User: The target is a STAS/SEC14 domain-containing protein from Pontibacter.

Target sequence: MTAIHKQDLPFLTITFRQDLDVLFCRWRVAVEGPQFTEGYLAALKLALQHRSRFWLHDLRMRNISSEQERSWFIANMSPPAATMAPGIFIAYLMSPLQRQNLVSETKPISEVIHYSPHLHARYFISEHNALEWLEACRLQAVP

Starting minibinder: SPELMRELQENLDALIGKLIDIVDEFMSRLRALMRAGASDGEKQSLFSEFAKKFSAALRPLSAAEREIRANQ

Backbone model:
């Protein structure tokens, strides 16, 4: 099996930074169903190849996912995540406008979201803070 | 035993490799359909085939993970 540090799709650049132990997923445009599915499966492929548990998804140039897309994501990412104990942690990087719109749709976005026992996420508007959180998650995995 | 855990991990790695192959095949075929201007029906057929293969590959992967946990 060939390890790949980068994958470049028309709508998404995925880079594994081994020095940071972070999978960076930079979404470049709004996407629709097939692209959404392809992008997350491409990210999962690199994550499996590198056993990467700490993902940053830069959504600032992408649309916010629908409930159907979120349900698909949870159903398909949770089983592979369980093979990467104690789990996968995702930092979503969004613009201030996206964050404001998300809050007005009734969900507090400051807390960790537990999609499943092995799949967790949190929203940020600062990449620095997102990376700090991912590092904190990594350090807490030490017994 | 360390021998058993090594064998269980090797099996898990092989199952992960099979899952990656299914993902690669799907992505390659989807790109080909999009380039060809394929119909909605053709794309739906591909997604349905992928869902079946992905689900089938996940079952033994989930079982292998449970077996590793049981032996830790």
């Amino acid at each position: 099996m060939t390890a790949i540090h980068k994958q470049d799709l028309p709508f998404l650049t995925i880079t594994f930074r081994q020095d940071l132990d972070v999978l960076f997923c930079r979404w470049r445009v709004a996407v629709e169903g097939p692209q959404f599915t392809e992008g997350y499966l491409a990210a999962l492929k690199l994550a499996l190849q590198h056993r990467s548990r700490f993902w940053l998804h830069d959504l600032r140039m992408r649309n916010i996912s629908s409930e159907q897309e979120r349900s698909w994501f949870i159903a398909n990412m949770s089983p592979p995540a369980a093979t990467m104990a104690p789990g996968i942690f995702i930092a979503y990087l969004m613009s201030p406008l996206q964050r404001q719109n998300l809050v007005s749709e009734t969900k507090p976005i400051s807390e960790v979201i537990h999609y499943s026992p092995h799949l967790h996420a949190r929203y940020f508007i600062s990449e620095h803070n997102a990376l700090e959180w991912l590092e904190a998650c990594r350090l807490q995995a030490v017994p | 035993s360390p021998e058993l855990m090594r064998e269980l991990q090797e099996n898990l790695d092989a199952l992960i490799g099979k899952l990656i192959d299914i993902v690669d095949e799907f992505m390659s075929r989807l790109r080909a359909l999009m380039r060809a201007g394929a119909s909605d029906g053709e794309k739906q057929s591909l997604f349905s085939e992928f869902a079946k293969k992905f689900s089938a590959a996940l079952r033994p992967l989930s079982a292998a993970e449970r077996e590793i946990r049981a032996n830790q």

Expert: The structures and binding effects described here are plausible, but they are computed rather than measured.

User: Were the binder to carry I20Q and F26H, how would it fare against the starting sequence?

Expert: Likely far worse. In the binder's first helix, I20 rests against target M1, K45 and L48, and F26 against target T37 and L41. The variant cannot be placed reliably, perhaps because polar side chains replace hydrophobic packing.

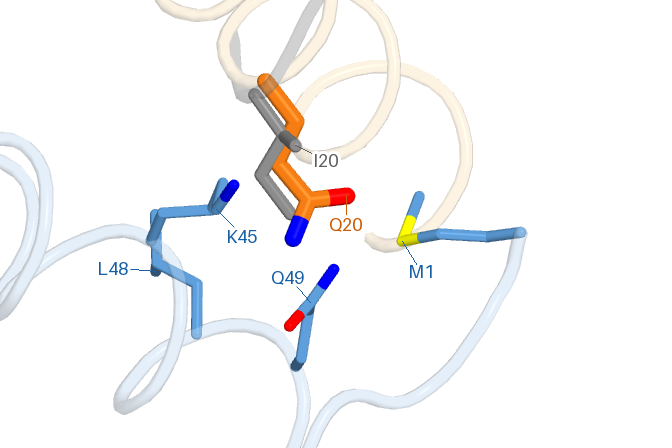
I20Q overlaid on the earlier pose, with the old side chain gray, the new one orange and target M1, K45, L48 and Q49 blue. Only one of the repeated predictions is pictured each time, with dashes for its possible hydrogen bonds; some don't hold up in repeat predictions, and the text doesn't count them.

User: Tell me whether I16W, L58F and E65Y affect binding.

Expert: They seem to: predicted binding weakens. Binder I16 meets target L48, while on the second helix L58 meets target P79 and P80, and E65 target A82 and T83. Aromatic rings may crowd these sites, but the variant's pose is too uncertain to tell.

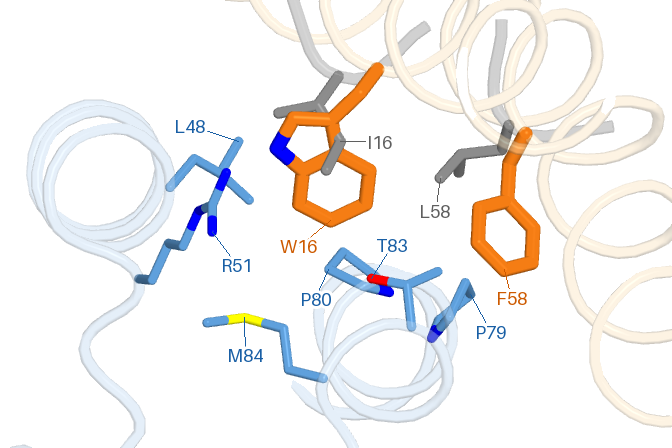
I16W and L58F near target L48, R51, P79 and P80.

User: True or false: I20L with D24A strengthens binding.

Expert: False; binding is predicted to weaken. No dependable pose emerges, but alanine cannot keep D24's salt bridge to target K45, and leucine reshapes the side chain facing target L48. Either could contribute.

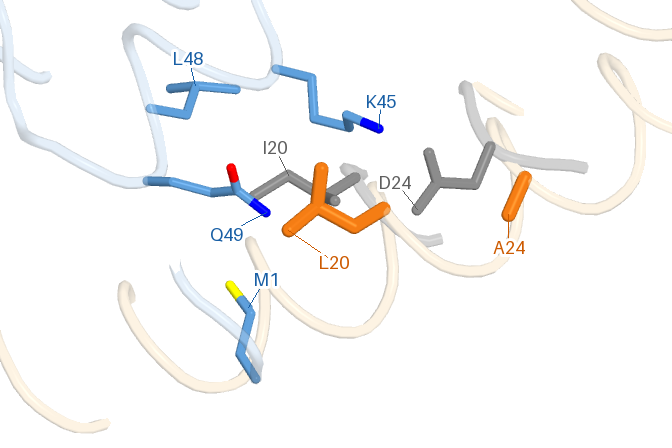
I20L and D24A overlaid on the earlier pose, near target K45 and L48.

User: Report the expected outcome of Q9P, D24M and M27F.

Expert: Likely much impaired. In the parent sequence, Q9 grazes target R51, D24 pairs with target K45, and M27 lies against target E38 and A42. The variant has no reliable placement. Proline could disrupt the helix, and methionine lacks the charge for a salt bridge.

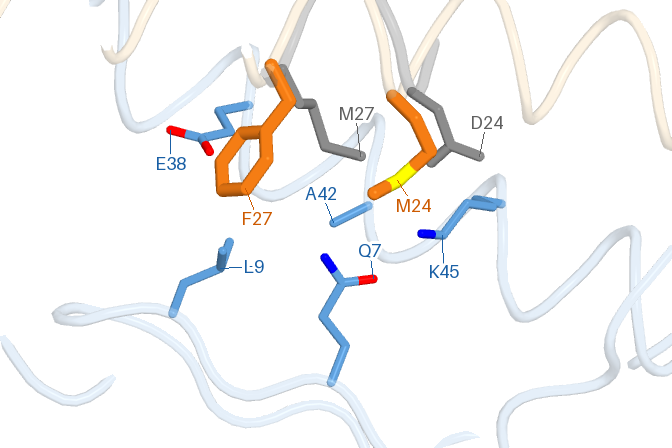
M27F and D24M overlaid on the earlier pose, near target E38, A42 and K45.

User: Weaker or stronger: the binder with V23A, L58G and E65L?

Expert: Weaker, by prediction. Binder A23 loses target L41, G58 loses target P79 and P80, and L65 only brushes target A82. Reduced packing and glycine's poor helix propensity are plausible causes.

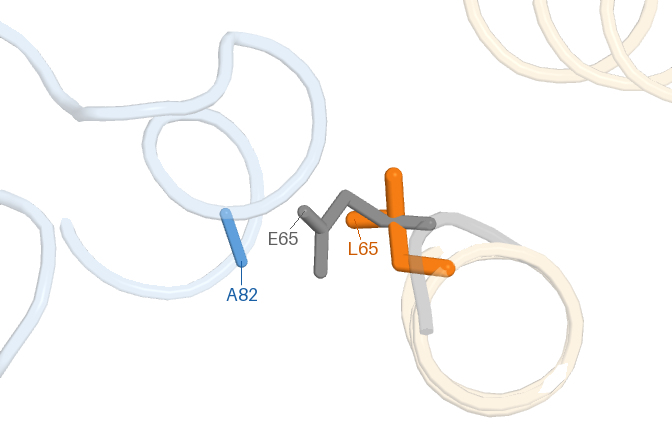
E65L beside target A82, with the old binder overlaid on the new pose.

User: Would the F50V variant be a stronger or a weaker candidate?

Expert: Much stronger, the predictions suggest. In the second helix, F50 contacts target L41, whereas V50 meets target N76. The binder shifts, bringing its L15, I16 and L19 against target T83, R51 and L48, respectively, while giving up some second-helix contacts. The smaller side chain may let the first helix settle better. This variant becomes the parent sequence.

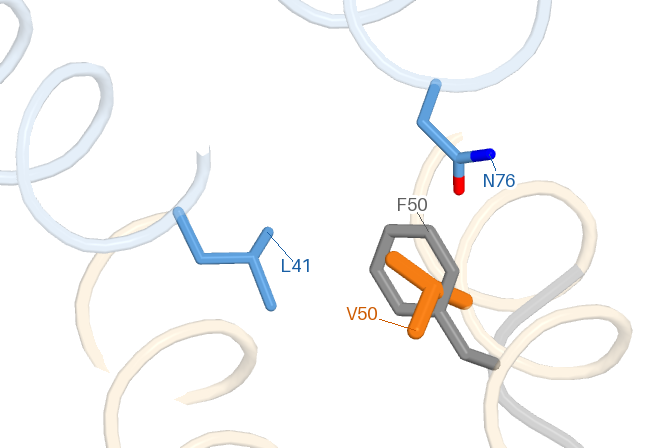
F50V near target L41 and N76, with the old binder overlaid on the new pose.

User: How would the binder fare with F26Y, M27L and L58A?

Expert: Likely worse than the parent sequence. Binder Y26 gains a hydrogen bond to target W72, L27 keeps target E38 and L41 but loses A42, and A58 still reaches target P79. Binder L15 and V50 lose contacts, but no single change can be blamed.

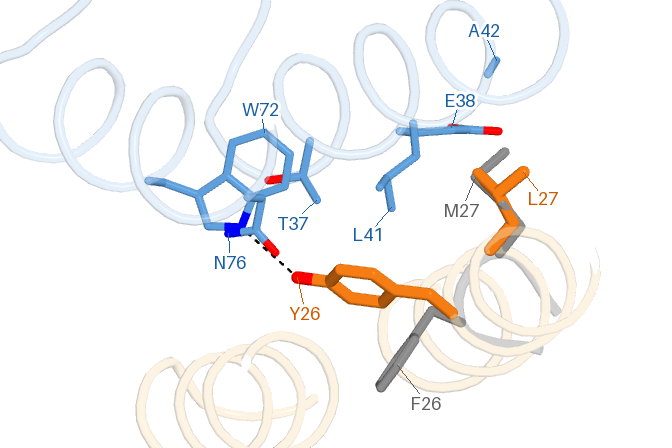
M27L and F26Y near target E38, L41, A42 and W72.

User: Do M27N and F54Y affect binding?

Expert: They seem to: predicted binding weakens greatly. Binder N27 only skims target E38, L41 and A42, where methionine fits closely. Binder Y54 keeps target L44 and P80 but loses N76 and P79, and binder A51 loses its backbone hydrogen bond to target N76. Added polarity may suit these packed sites poorly.

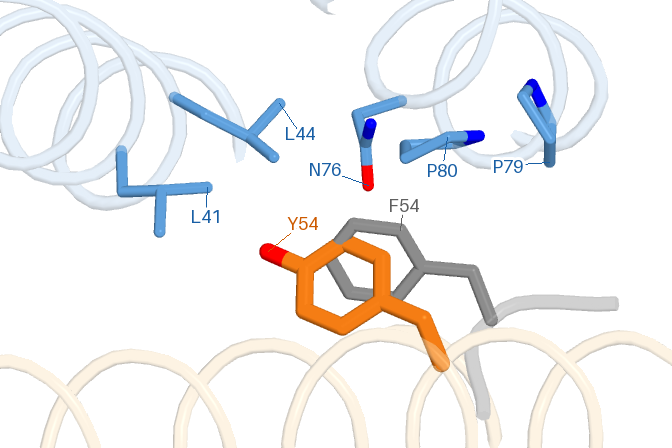
F54Y among target L41, L44, N76, P79 and P80.

User: True or false: F47Y strengthens binding.

Expert: False; predicted binding is essentially unchanged. Either ring on the second helix covers target T37. The backbone hydrogen bond to target W72 disappears, as does binder M27's contact with target E38, apparently at little cost.

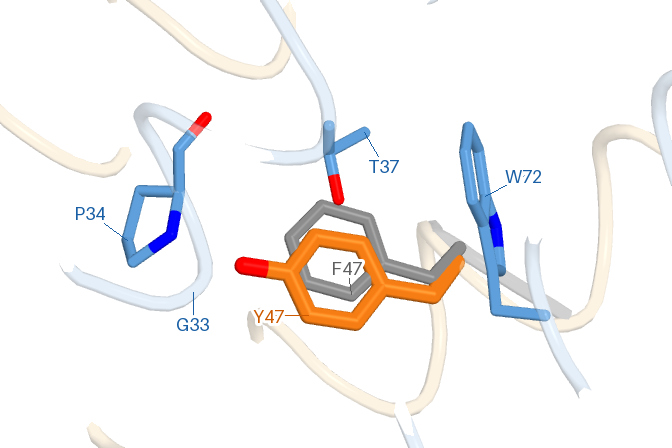
F47Y near target G33, P34, T37 and W72.

User: What is the expected outcome of L61I?

Expert: Likely comparable to the parent sequence. Isoleucine gives up leucine's hold on target A82 and T83, while binder F47 gains target G33 and P34, possibly compensating. The change is not kept.

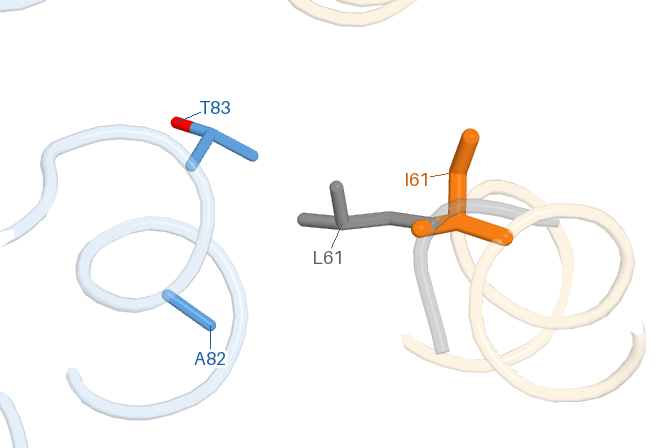
L61I beside target A82 and T83.

User: Weaker or stronger: M27L together with F47Y?

Expert: Stronger, as modelled. Binder L27 keeps target E38 and L41 but releases A42, and Y47 retains both target T37 and the backbone hydrogen bond to W72. Binder V23 adds packing against target L44 and K45, and R31 against target E38. Since F47Y alone is neutral, leucine probably helps, by itself or in partnership. Both changes enter the parent sequence.

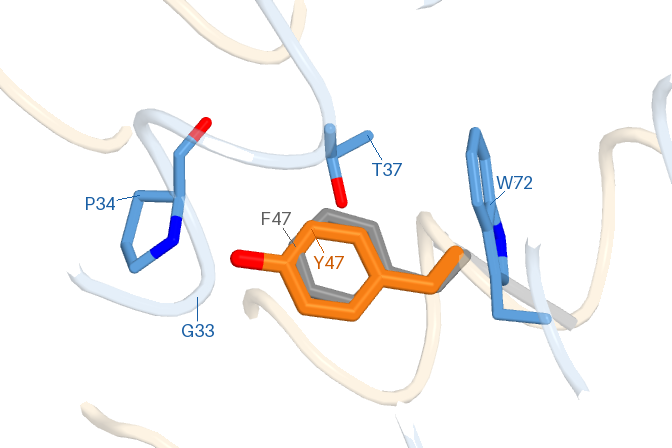
F47Y with target G33, P34, T37 and W72.

User: Would V50Y, L61I and S62I make a stronger or a weaker candidate?

Expert: Weaker, the predictions suggest. Binder Y50 loses target N76, I61 keeps target T83 but not A82, and the previously unengaged position 62 just grazes T83. Binder L15 and I16 also lose packing, which may outweigh gains at F26.

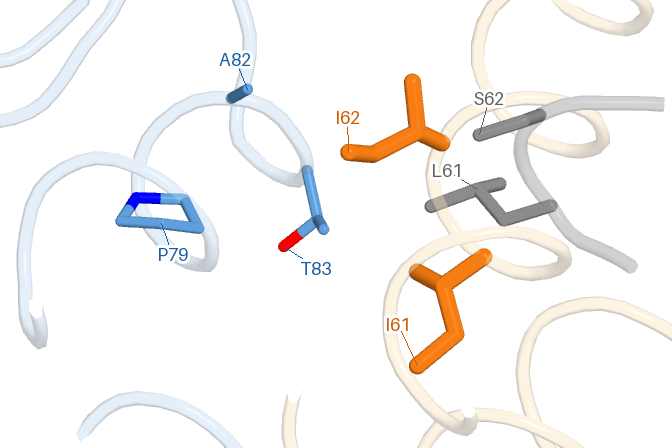
L61I and S62I near target P79, A82 and T83, with the old binder overlaid on the new pose.

User: Were the binder to carry only L58A, how would it fare?

Expert: Likely far worse. Alanine still touches target P79, but binder L15 and I16 leave target T83, and Y47 loses its backbone hydrogen bond to target W72. Despite new contacts elsewhere, the shorter side chain may seat this binder less favorably.

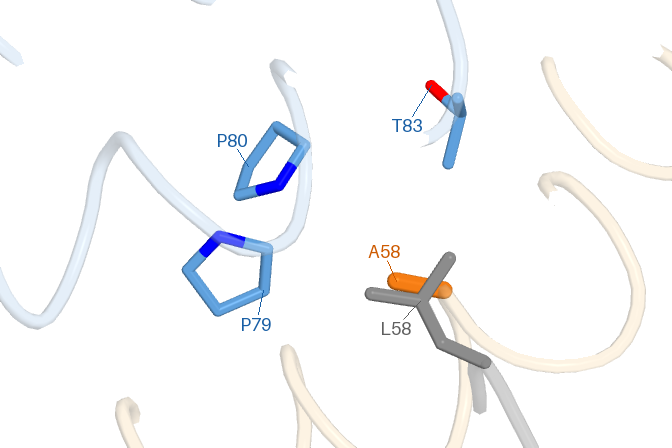
L58A near target P79, P80 and T83.

User: Tell me whether L19V, D24N and R31E affect binding.

Expert: They seem to: computed binding weakens. Binder V19 keeps target L48 and P80, but N24 trades the salt bridge with target K45 for a hydrogen bond, and E31 loses the one with target E38. Poorer charge matching along the first helix is a likely explanation.

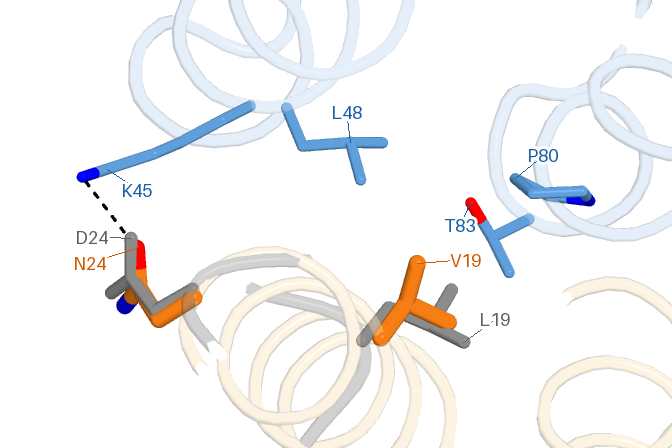
L19V and D24N near target K45, L48 and P80.

User: True or false: V23W strengthens binding.

Expert: False; binding is expected to be much weaker. Binder V23 nestles among target L41, L44 and K45. Tryptophan is probably too large there, though no trustworthy pose confirms this.

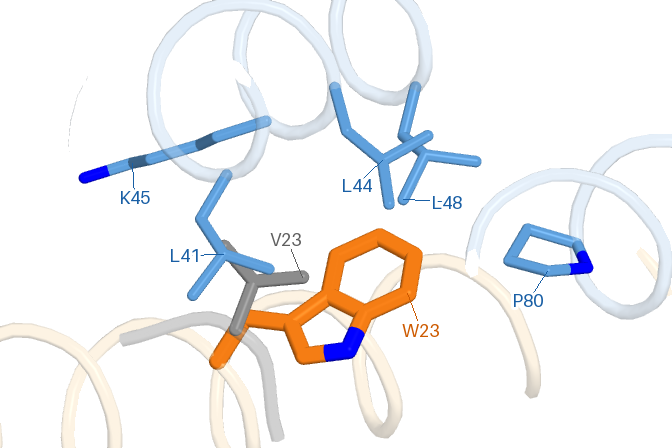
V23W overlaid on the earlier pose, near target L41, L44 and K45.

User: Report the expected outcome of M34R.

Expert: Likely impaired. Late in the first helix, binder M34 leans on target P34, whereas arginine forms a salt bridge with target E38. That glutamate already pairs with binder R31, so another bridge may not repay the lost nonpolar contact.

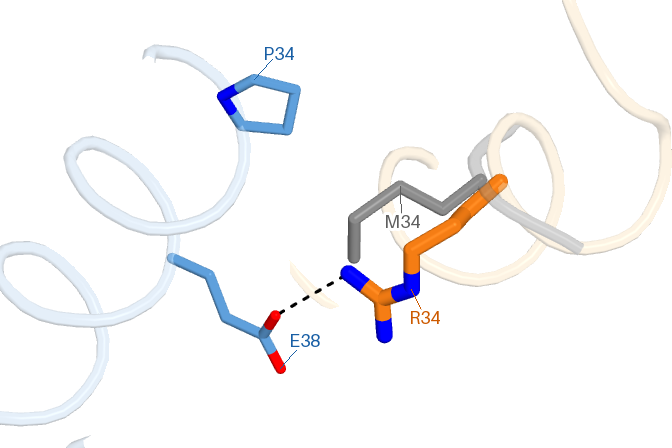
M34R beside target P34 and E38.

User: Weaker or stronger: the binder with L58I?

Expert: Neither, by prediction. Isoleucine preserves the contact with target P79, and binder F54 adds target L41. Similar size and hydrophobicity seem sufficient here, and the parent sequence keeps L58.

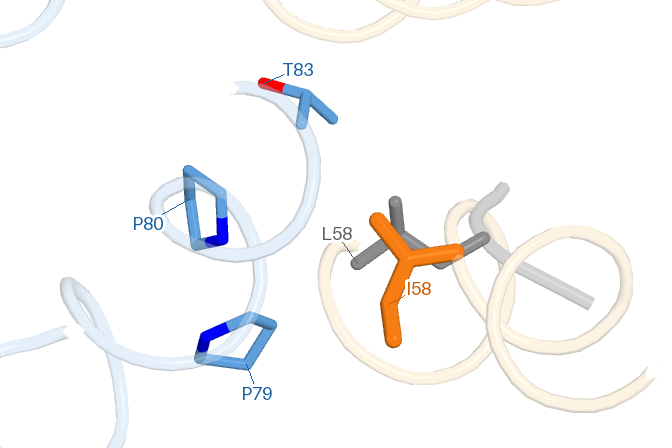
L58I near target P79, P80 and T83.

User: Would V50Y with L61I be a stronger or a weaker candidate?

Expert: Much weaker, as computed. Binder Y50 loses target N76, and I61 retains only target T83. Binder V23 also separates from target L44 and K45, and L15 from T83, suggesting a looser first helix.

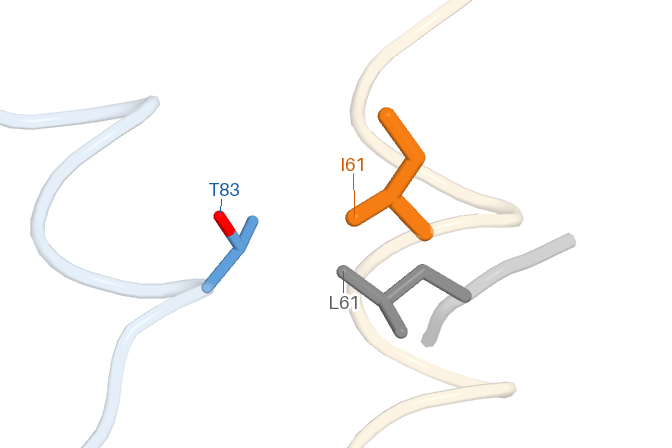
L61I beside target T83, with the old binder overlaid on the new pose.

User: How would the binder fare with V50Y, L58A and L61I?

Expert: Likely better than the parent sequence. Binder Y50 only brushes target N76, A58 keeps target P79, and I61 keeps target T83. Binder F26 gains target L41, and both F26 and Y47 now lie against target W72, although L15 and I16 lose contacts.

L58A alone and V50Y with L61I are each predicted to be far worse, so the effects do not simply add. Perhaps shrinking position 58 lets the helix accommodate the larger residue at 50. All three changes are kept.

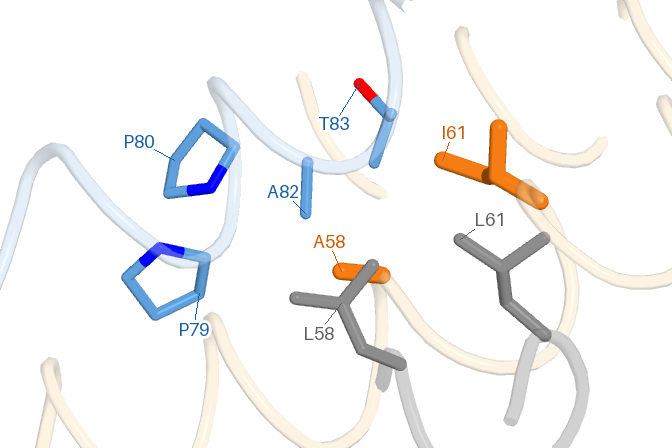
L58A and L61I near target P79, P80, A82 and T83.

User: Which design is best overall?

Expert: The one carrying M27L, F47Y, F50Y, L58A and L61I, which is predicted to bind far better than the start and has a confidently modelled interface.

Its sequence: SPELMRELQENLDALIGKLIDIVDEFLSRLRALMRAGASDGEKQSLYSEYAKKFSAAARPISAAEREIRANQ

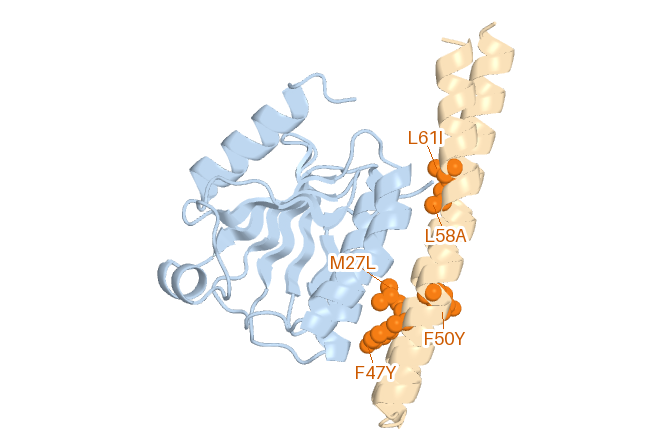
The final complex, with the target pale blue, the binder pale orange and side chains that differ from the start as orange spheres.

User: What does this target want from a binder?

Expert: The predictions favor a hydrophobic face spanning both binder helices. Aliphatic L19, I20, V23 and L27 cover the target stretch containing L41, L44 and L48, while binder F54 reaches from target L41 and L44 to P79 and P80. The binder's aromatic F26 and Y47 meet target W72. Complementary charges flank this face, with binder D24, R31 and E65 pairing with target K45, E38 and R51, respectively.

Binder positions 50, 58 and 61 are best chosen together: valine at 50 suits leucine or isoleucine at 58, whereas tyrosine at 50 is favored only alongside A58 and I61.

The predictions argue against tryptophan at binder position 23 and arginine at 34. Less directly, because those changes come in groups, they also disfavor polar replacements at 20 and 27, a hydroxyl at 54, proline or glycine within the helices, and losing the salt bridges at 24 and 31.